# Shaping an antibody Fv against a CheY-like protein from Methyloversatilis

The target is a Methyloversatilis protein predicted to contain a diverged CheY domain, and the sequence used may be just one domain of it. The site centres on the end of a helix, the loop that follows, and a neighbouring loop.

Target sequence: MAILVVGGDHPNQFADSAREAGVDRLHHWSGRRAADHHQPLPRDLRGIVLLIDHVNHGMAARVRKLASANGLPVIYAARSRSQVRNALAQLAA

Starting Fv: VH: EVQLVESGPALVKPTQTLTLTCSFSGFSLSNIFNRVSWIRQPPGKALEWLALIGYYQGEDYITYSSSLKTRLTISKDTSKSQVVLTMTNMDPVDTATYYCARVRRVRVRIVWSFDLWGRGTLVTVSS VL: QPVLTQPPSASGTPGQRVTISCSGSSSKIGSVDVSWYQQVPGTAPKLLIYGDDERASGVPDRFSGSKSATSASLAISGLQSEDEADYYCAARESPDDLSWVFGGGTKLTVL

Predicted structure:
């Protein structure tokens, strides 16, 4: 099971929460690099966690467009271990 | 049992607006992995994709054929399990069998296909 | 207009293997999955292959699909008379939107 986290700079802070939720692969888009706005979606994604305080408007809009087209649930979370853990658990269910 | 059935007029005059209804059962458009699409086929000719509608997070997700976009409107009534296609300014070249089909996503990866089709309804456009 | 090109016809004798190609006008076919549909005359299309190479439920294993960066292929081994039909490929126009194009179709004749 693969999940994409969008926003923030340091995806490793959620590695333990991802393992606990049964996430095999955690992809990360910071939204701060030009490549992040043009990267293809990984094709094995189950869902997306969008970090509401750490993503610009353009990246959030792109994520919503891709998610709606591809039937991917998006969960909004603050950048905190508990909120991201809850979001990952919800997507894993 | 999962099925889709098209209904609408068999004959339409040039310039009139065509309205087609797809009534389906056995699945719900509230599931983001189920969407409904319209495809047409002129007699003896190829399939042509027209439009698609689904549900995503409280809103409709809609796409149209780029060449026909200005003539098409698609809508849904989830409570009635119906999808409606409207096509304006009909012309004899629009004579075709019109199909509705379910477009379904595989749960574990991003793969979509037209996995169930209605039997189709022939629409003739003639004076 | 569709950008997926199929040969307009194909033929074979019972027991033979036949392939039907589906070519994109650009590298985009390599970035989207292809599905295949069988249409027996007078009936609605039926899904055969999705995700480039997965058979739909109830489809005999003599049907198979494959894809490269620029083309997709449907193969029918052990050809049977009931395989006489029209065959269509379909693909999304881009990975970013759920809009489609169908190929022009291939009429398969079983001799």
């Amino acid at each position: 099971m693969a999940i994409l986290v969008v926003g923030g700079d340091h995806p490793n802070q959620f590695a333990d929460s991802a393992r606990e939720a049964g996430v095999d692969r955690l992809h990360h888009w910071s939204g701060r690099r030009a490549a992040d706005h043009h990267q293809p979606l990984p094709r094995d994604l189950r869902g997306i966690v969008l970090l509401i305080d750490h993503v610009n408007h353009g990246m959030a809009a792109r994520v919503r467009k891709l998610a709606s087209a591809n039937g991917l649930p998006v969960i909004y979370a603050a950048r905190s271990r508990s909120q991201v853990r809850n979001a990952l658990a919800q997507l894993a269910a | 049992e999962v099925q889709l059935v098209e209904s609408g007029p068999a004959l339409v005059k040039p310039t009139q607006t065509l309205t087609l209804t797809c009534s389906f059962s056995g699945f719900s458009l509230s599931n983001i992995f189920n969407r409904v699409s319209w495809i047409r086929q002129p007699p003896g000719k190829a399939l042509e994709w027209l439009a698609l509608i689904g549900y995503y997070q409280g809103e409709d997700y809609i796409t149209y054929s780029s060449s026909l976009k200005t003539r098409l409107t698609i809508s849904k009534d989830t409570s009635k399990s119906q999808v409606v296609l409207t096509m304006t300014n009909m012309d004899p070249v629009d004579t075709a069998t019109y199909y509705c089909a379910r477009v379904r996503r595989v749960r574990v990866r991003i793969v979509w296909s037209f996995d169930l089709w209605g039997r189709g309804t022939l629409v003739t456009v003639s004076s | 207009q569709p950008v997926l090109t199929q040969p307009p016809s194909a033929s074979g004798t019972p027991g033979q293997r036949v392939t039907i190609s589906c070519s994109g006008s650009s590298s985009k076919i390599g970035s989207v999955d292809v599905s295949w549909y069988q249409q027996v005359p007078g009936t609605a299309p039926k899904l055969l292959i999705y995700g480039d190479d997965e058979r739909a439920s109830g489809v005999p294993d003599r049907f198979s699909g494959s894809k490269s960066a620029t083309s997709a292929s449907l193969a029918i081994s052990g050809l049977q008379s009931e395989d006489e039909a029209d065959y269509y490929c379909a693909a999304r126009e881009s990975p970013d939107d759920l809009s489609w194009v169908f190929g022009g179709g291939t009429k398969l004749t079983v001799l």

Binder residues are marked HC (heavy chain) or LC (light chain), and unmarked residues are the target's. Numbering runs sequentially along each chain, without an antibody numbering scheme. All structures and outcomes here are computed, and none comes from the bench.

At the start, HC R35, HC Y56 and HC Y61 gather around the helix end at S68. HC R105, HC W112 and LC R92 meet N70, while HC I110 reaches across to the loop carrying L41 and R43. Each trial mutates the best design so far, the incumbent, and is judged against it. Mutations are kept only when the variant replaces the incumbent.

## Trial 1

HC Y56->K + HC R109->L replaces a CDR-H2 tyrosine that lies against A67, S68 and L72 and hydrogen-bonds to the L72 backbone, along with an arginine that grazes R43. The variant is far less likely to bind, by the model. It cannot be placed reliably, so there are no new contacts to read. Trading the broad ring for a flexible, charged chain is the likelier cause.

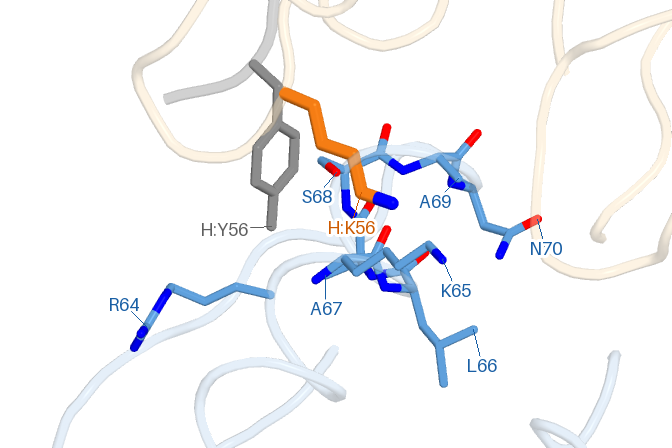
HC Y56->K, laid onto the incumbent's pose beside target residues R64 to N70, with the old side chain gray, the new one orange and the target blue. The close-ups each come from a single predicted structure, whose polar contacts are dashed; some don't hold up in repeat predictions, and the text doesn't count them.

## Trial 2

HC Y56->M + HC Y61->G + LC D33->A removes the same tyrosine, a second one resting on S68 and A69, and an aspartate salt-bridged to R43. The predicted effect is strongly negative, and no dependable complex emerges. Stripping both rings from the helix end probably costs much of the fit, though the salt bridge may matter too.

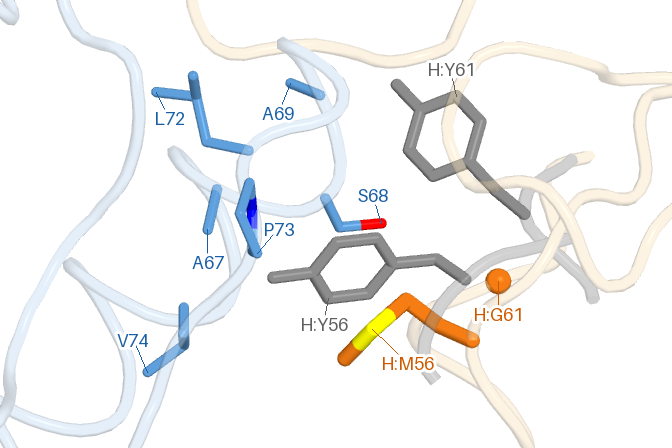
HC Y56->M + HC Y61->G, with target residues A67 to A69 and L72 to V74.

## Trial 3

HC R107->N + HC I110->E alters CDR-H3. The arginine sits near the like-charged R46, while the isoleucine nestles among L41, R43, N70 and L72 and pairs its backbone with that of R43. This is a much poorer predicted binder, with no trustworthy placement. Any relief of repulsion is presumably outweighed by putting a carboxylate next to the leucines.

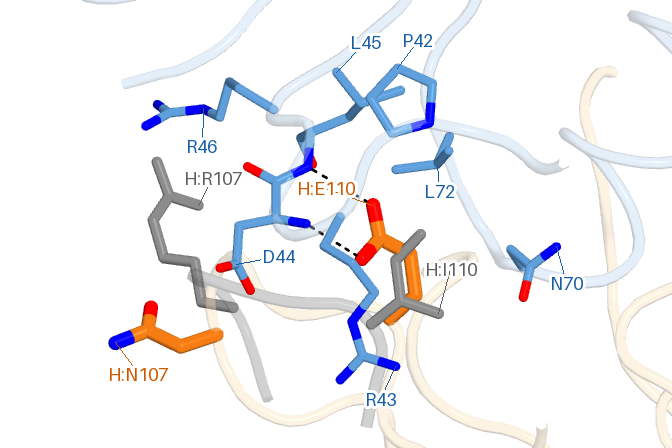
HC R107->N + HC I110->E, with target residues P42 to R46, N70 and L72.

## Trial 4

LC S31->N + LC V32->I changes two CDR-L1 residues that only brush R43. The pair is predicted to be neutral. Neither new side chain keeps a consistent contact, which suggests that this edge of the interface contributes little.

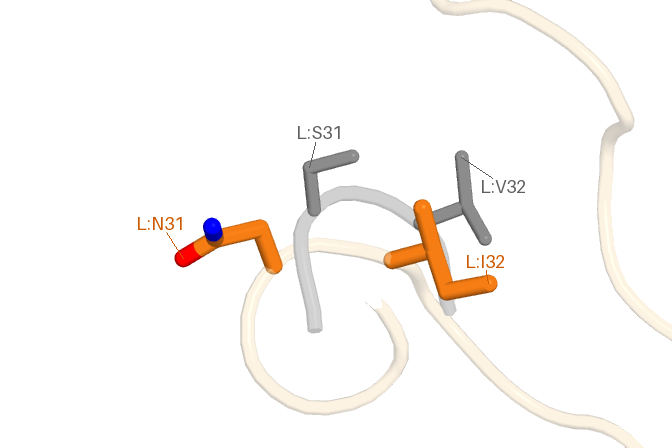
LC S31->N + LC V32->I, with no target residue near enough to draw.

## Trial 5

HC Y61->E + HC R109->G + LC S31->A replaces the ring on S68 and A69 and two residues at the fringe of R43. By the model, the variant is less likely to bind. HC E61 touches and hydrogen-bonds to S68 but leaves A69, HC G109 still skims R43, and LC A31 has no lasting contact.

Elsewhere, LC D52 gains a salt bridge to R43, HC W112 and LC R92 gain bonds to the target backbone, and HC R105 loses its bond to N70. The added polar contacts may be poor compensation for the ring.

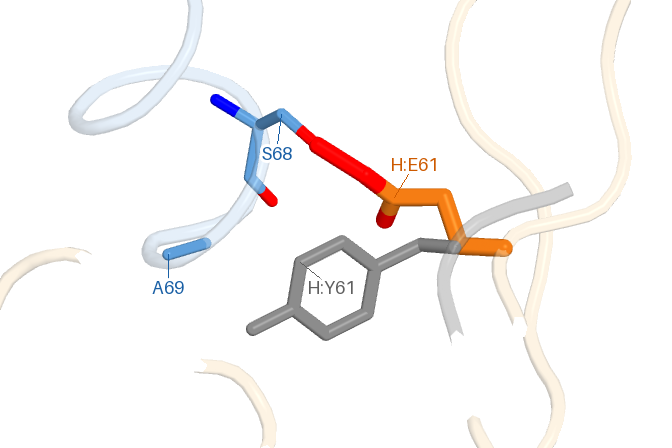
HC Y61->E beside target residues S68 and A69.

## Trial 6

LC P95->E + LC D96->E changes a CDR-L3 proline that lightly touches N70 and an aspartate lying against L66. The result is a better predicted binder and becomes the incumbent. LC E95 settles against P40 and L41, hydrogen-bonds to the L41 backbone, and bonds to N70 through its own backbone. LC E96 lies along K65 and L66 and forms a salt bridge with R62.

Glutamate's length plausibly lets it pack while reaching polar partners, and replacing proline frees a backbone amide. Neither mutation is tested alone, so the credit belongs to the pair.

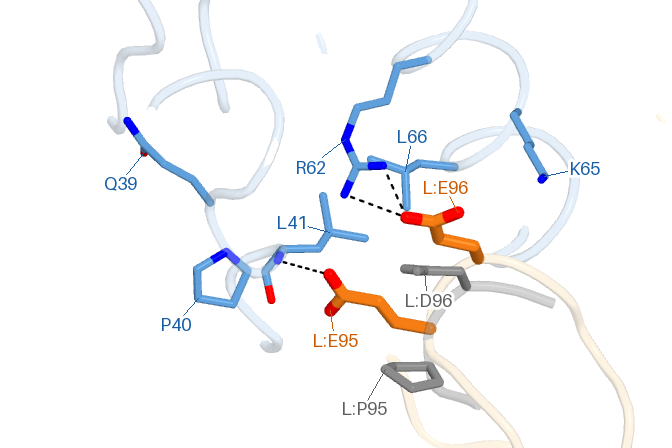
LC P95->E + LC D96->E, with target residues Q39 to L41, R62, K65 and L66.

## Trial 7

HC R105->N + LC R92->Y exchanges two arginines, the first hydrogen-bonded to the backbone of N70 and G71 and the second to N70. The change is predicted to be severely deleterious, and the binding mode becomes uncertain. Arginine offers long reach and several hydrogen-bond donors, which the replacements probably cannot reproduce around N70.

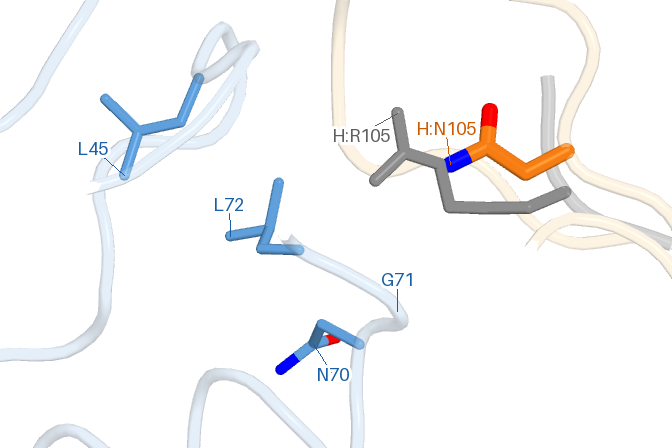
HC R105->N, with target residues L45, N70, G71 and L72.

## Trial 8

HC R35->K + HC W112->E + LC E96->Y changes the arginine bonded to the S68 and A69 backbone, the tryptophan against N70, and the glutamate that meets R62, K65 and L66. The model finds binding far less likely and offers no convincing arrangement. Exposed carbonyls at a helix end may suit arginine better than lysine, but losing the indole or the salt bridge could equally be responsible.

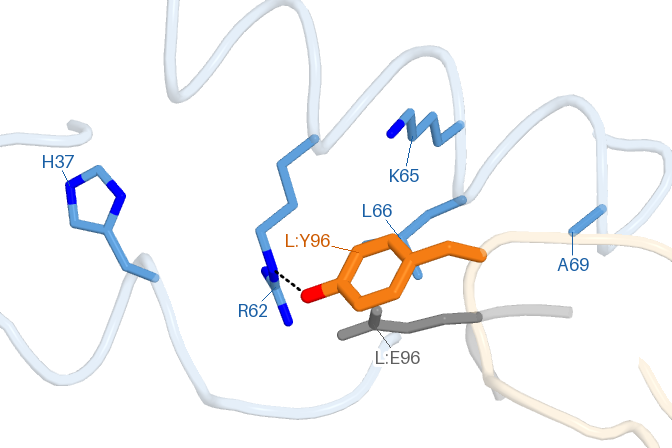
LC E96->Y, with target residues H37, R62, K65, L66 and A69.

## Trial 9

HC Q57->F + HC F114->I + LC E54->S involves just one residue at the interface. HC Q57, originally bonded to the V74 backbone, only grazes V74 in the incumbent. The predicted effect is positive, and all three mutations pass into the new incumbent.

HC F57 rests on P73, the other two new residues stay clear of the target, and HC R105 loses its bond to G71. Aromatic rings pack well against proline, making this the most visible explanation, although indirect effects of the other mutations remain possible.

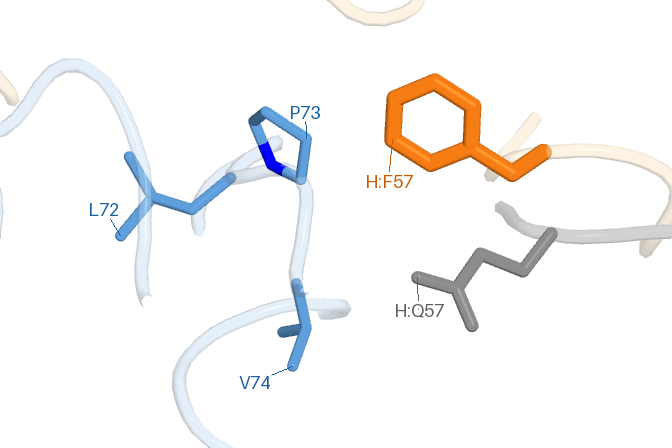
HC Q57->F beside target residues L72, P73 and V74.

## Trial 10

HC Y61->G + LC D33->P removes the ring over S68 and A69 and an aspartate that by now only brushes R43. The variant is a far poorer predicted binder. HC G61 loses touch with the target, while LC P33 leans on R43. Some contacts appear at A69 and G71, but LC E95 loses a salt bridge to R62 that it makes in the incumbent. The missing ring is a likely cause, and proline may also strain CDR-L1.

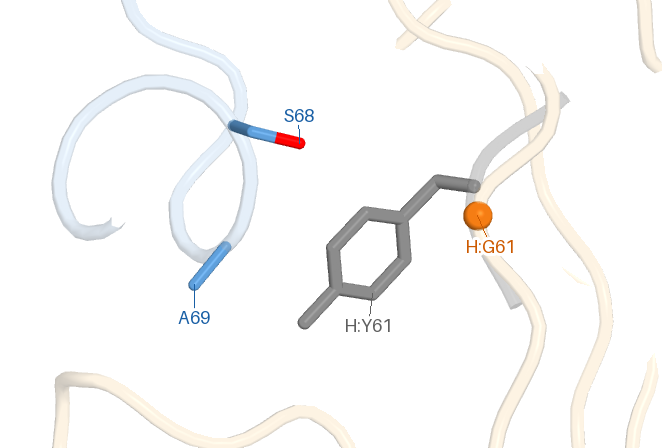
HC Y61->G beside target residues S68 and A69.

## Trial 11

HC I32->N + LC S31->Y + LC R92->N changes an isoleucine against G71, a serine skimming R43 and an arginine bonded to N70. Together they are predicted to be deleterious. The first two positions keep similar contacts and LC E95 gains one with L66, but LC N92 no longer engages the target. The lost N70 bond seems the simplest reason, though a more polar neighbour for G71 may contribute.

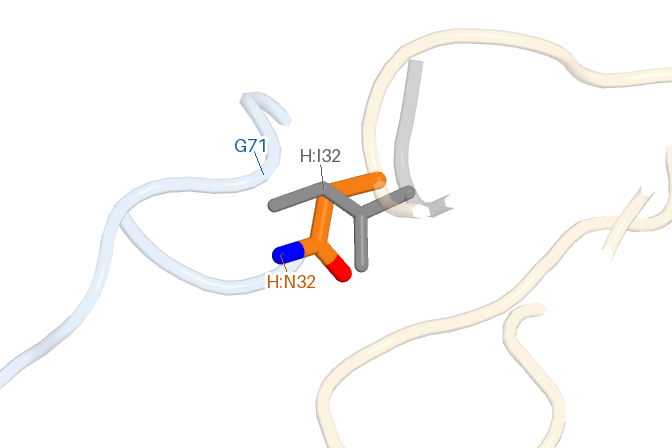
HC I32->N beside target residue G71.

## Trial 12

HC Y55->D + LC K28->S + LC D97->I alters two residues without stable target contacts and an aspartate that just reaches A69. The variant is about as likely to bind as the incumbent, by the model. LC I97 touches A69 just as lightly and the others remain uninvolved, so charge seems to matter little here.

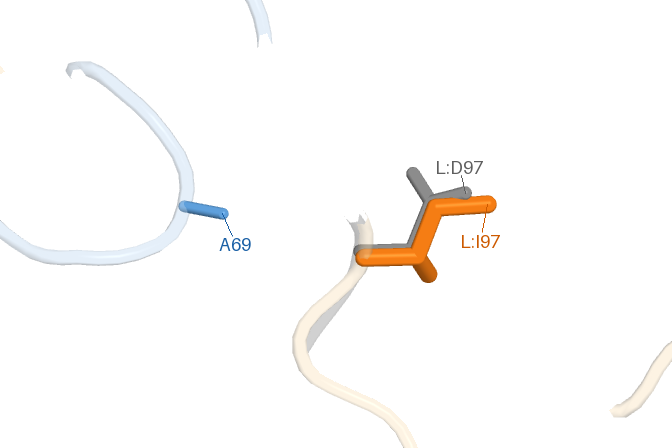
LC D97->I beside target residue A69.

## Trial 13

HC V108->D + LC D97->I changes a valine at the margin of R43 and D44 and, again, the aspartate near A69. The predicted effect is negligible. HC D108 grazes D44, LC I97 grazes A69, and the LC S31 backbone gains a bond to R43. HC R109 no longer crowds the like-charged R43, but these peripheral adjustments apparently count for little.

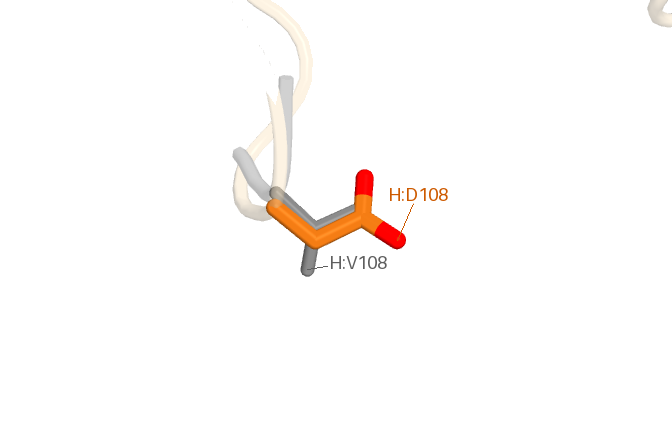
HC V108->D, with no target residue close enough to show.

## Trial 14

HC Y56->A + LC L98->I truncates the tyrosine, which now covers A67, S68, G71 and L72 and still bonds to the L72 backbone, and swaps a leucine in slight contact with A69. The pair is predicted to be highly deleterious, leaving no credible pose. Since the light-chain change is conservative, the missing ring and hydrogen bond are the probable cause.

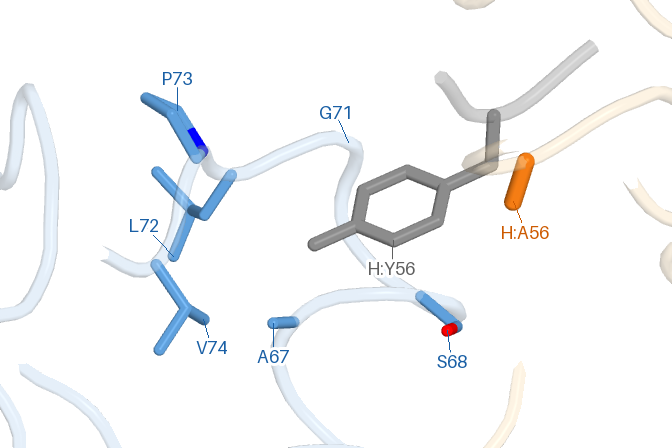
HC Y56->A, with target residues A67, S68 and G71 to V74.

## Trial 15

HC R35->Y + HC R109->I + HC I110->V replaces the arginine holding the S68 and A69 backbone, the arginine near R43, and the isoleucine among L41, R43, N70 and L72. The predicted effect is large and negative, and the model cannot settle on a complex. Tyrosine is unlikely to reproduce the bonds at the helix end, and valine may underfill the space by the leucines. Their shares cannot be separated.

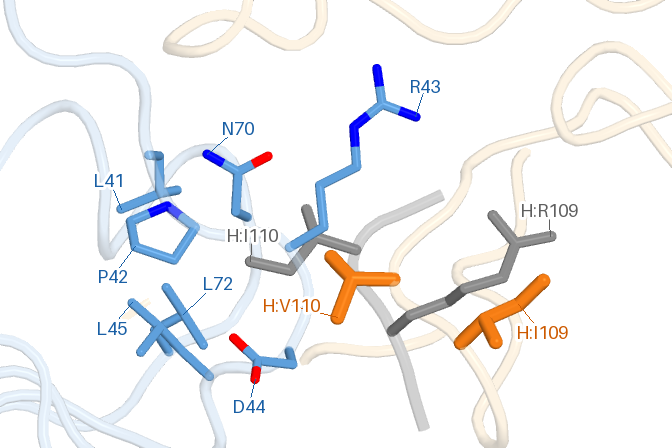
HC R109->I + HC I110->V, laid onto the incumbent's pose, with target residues L41 to L45, N70 and L72.

## Trial 16

HC Y55->D + LC G30->E puts acids at two positions that have no regular contact with the target. The variant is neither a better nor a poorer predicted binder. LC E95 picks up a contact with L66, but neither new carboxylate finds a target partner, which probably explains the indifference.

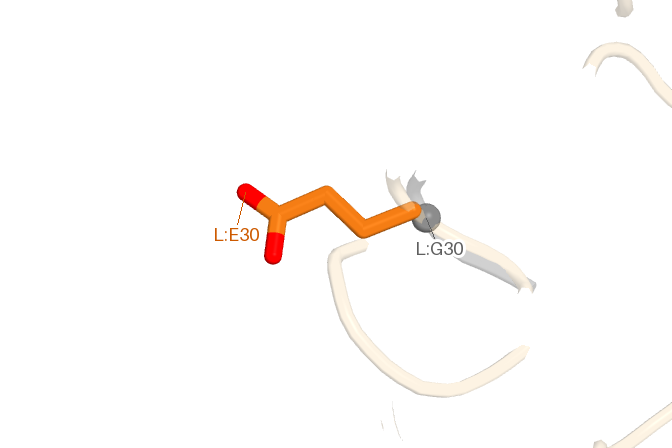
LC G30->E, with no target residue within drawing range.

## Trial 17

HC Y55->D + HC V108->D combines mutations at the uninvolved tyrosine and the valine bordering R43 and D44. The combination is predicted to be neutral. HC D55 stays off the target and HC D108 remains marginal. LC E95 again meets L66 and the proximity of HC R109 to R43 is relieved, so that repulsion appears to be a minor burden.

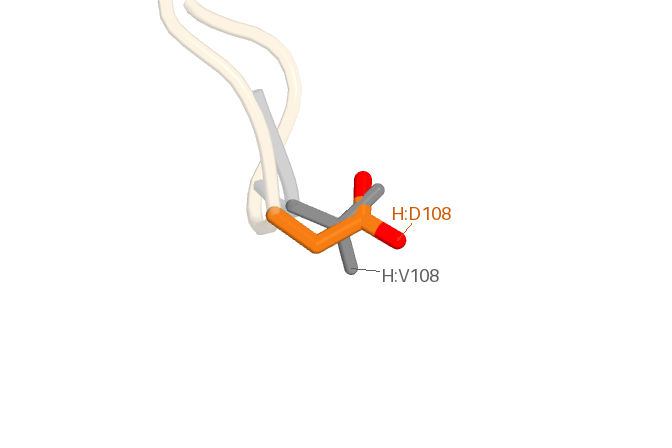
HC V108->D, with no target residue near enough to appear.

## Trial 18

HC Y56->L + LC R92->W replaces the tyrosine spanning A67, S68, G71 and L72 and the arginine bonded to N70. The variant is much less likely to bind, by the model, and its placement is unresolved. Leucine lacks tyrosine's flat face and hydroxyl, and tryptophan lacks arginine's charge and flexibility, so hydrophobic bulk is probably insufficient at one or both positions.

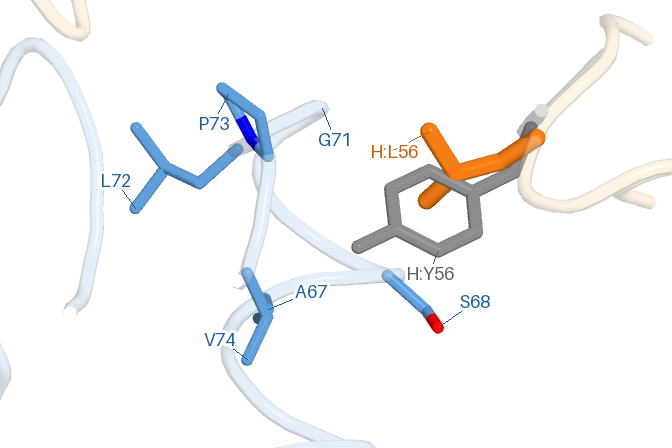
HC Y56->L, with target residues A67, S68 and G71 to V74.

## The final design

The best design is the incumbent from trial 9, carrying LC P95->E + LC D96->E from trial 6 and HC Q57->F + HC F114->I + LC E54->S. It is a far better predicted binder than the starting Fv, and its interface is modelled with confidence.

Final Fv: VH: EVQLVESGPALVKPTQTLTLTCSFSGFSLSNIFNRVSWIRQPPGKALEWLALIGYYFGEDYITYSSSLKTRLTISKDTSKSQVVLTMTNMDPVDTATYYCARVRRVRVRIVWSIDLWGRGTLVTVSS VL: QPVLTQPPSASGTPGQRVTISCSGSSSKIGSVDVSWYQQVPGTAPKLLIYGDDSRASGVPDRFSGSKSATSASLAISGLQSEDEADYYCAARESEEDLSWVFGGGTKLTVL

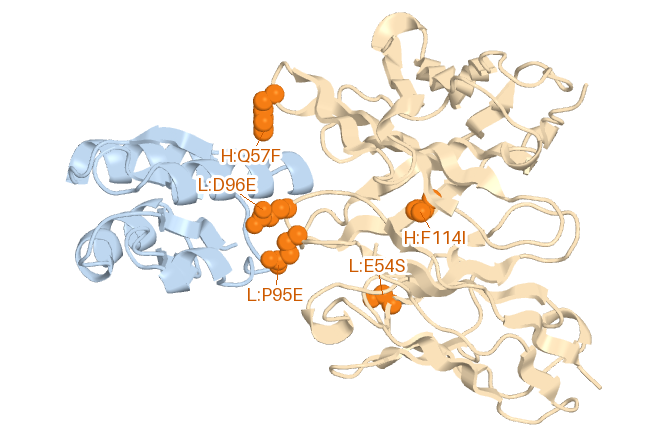
The whole final complex, with the target pale blue, the binder pale orange and the side chains that differ from the start as orange spheres.

## What this target wants from a binder

The predictions favor aromatic cover over the helix end and following loop, with tyrosines at HC 56 and HC 61 and phenylalanine at HC 57 against P73. They favor arginines at HC 35, HC 105 and LC 92 to hydrogen-bond with S68 to N70, largely through the target backbone. HC W112 against N70 and HC I110 beside L41 and L72 complete this core. Glutamates at LC 95 and LC 96 extend it toward P40, L41 and the helix face bearing R62, K65 and L66. Because the mutations come in groups, each individual preference is an inference.

The predictions argue against replacing either tyrosine with a small, aliphatic or charged residue, exchanging the hydrogen-bonding arginines, or putting a charge at HC 110. Adjusting charge at the rim, as at HC 55, HC 108, LC 30 and LC 97, is tolerated but brings no predicted gain.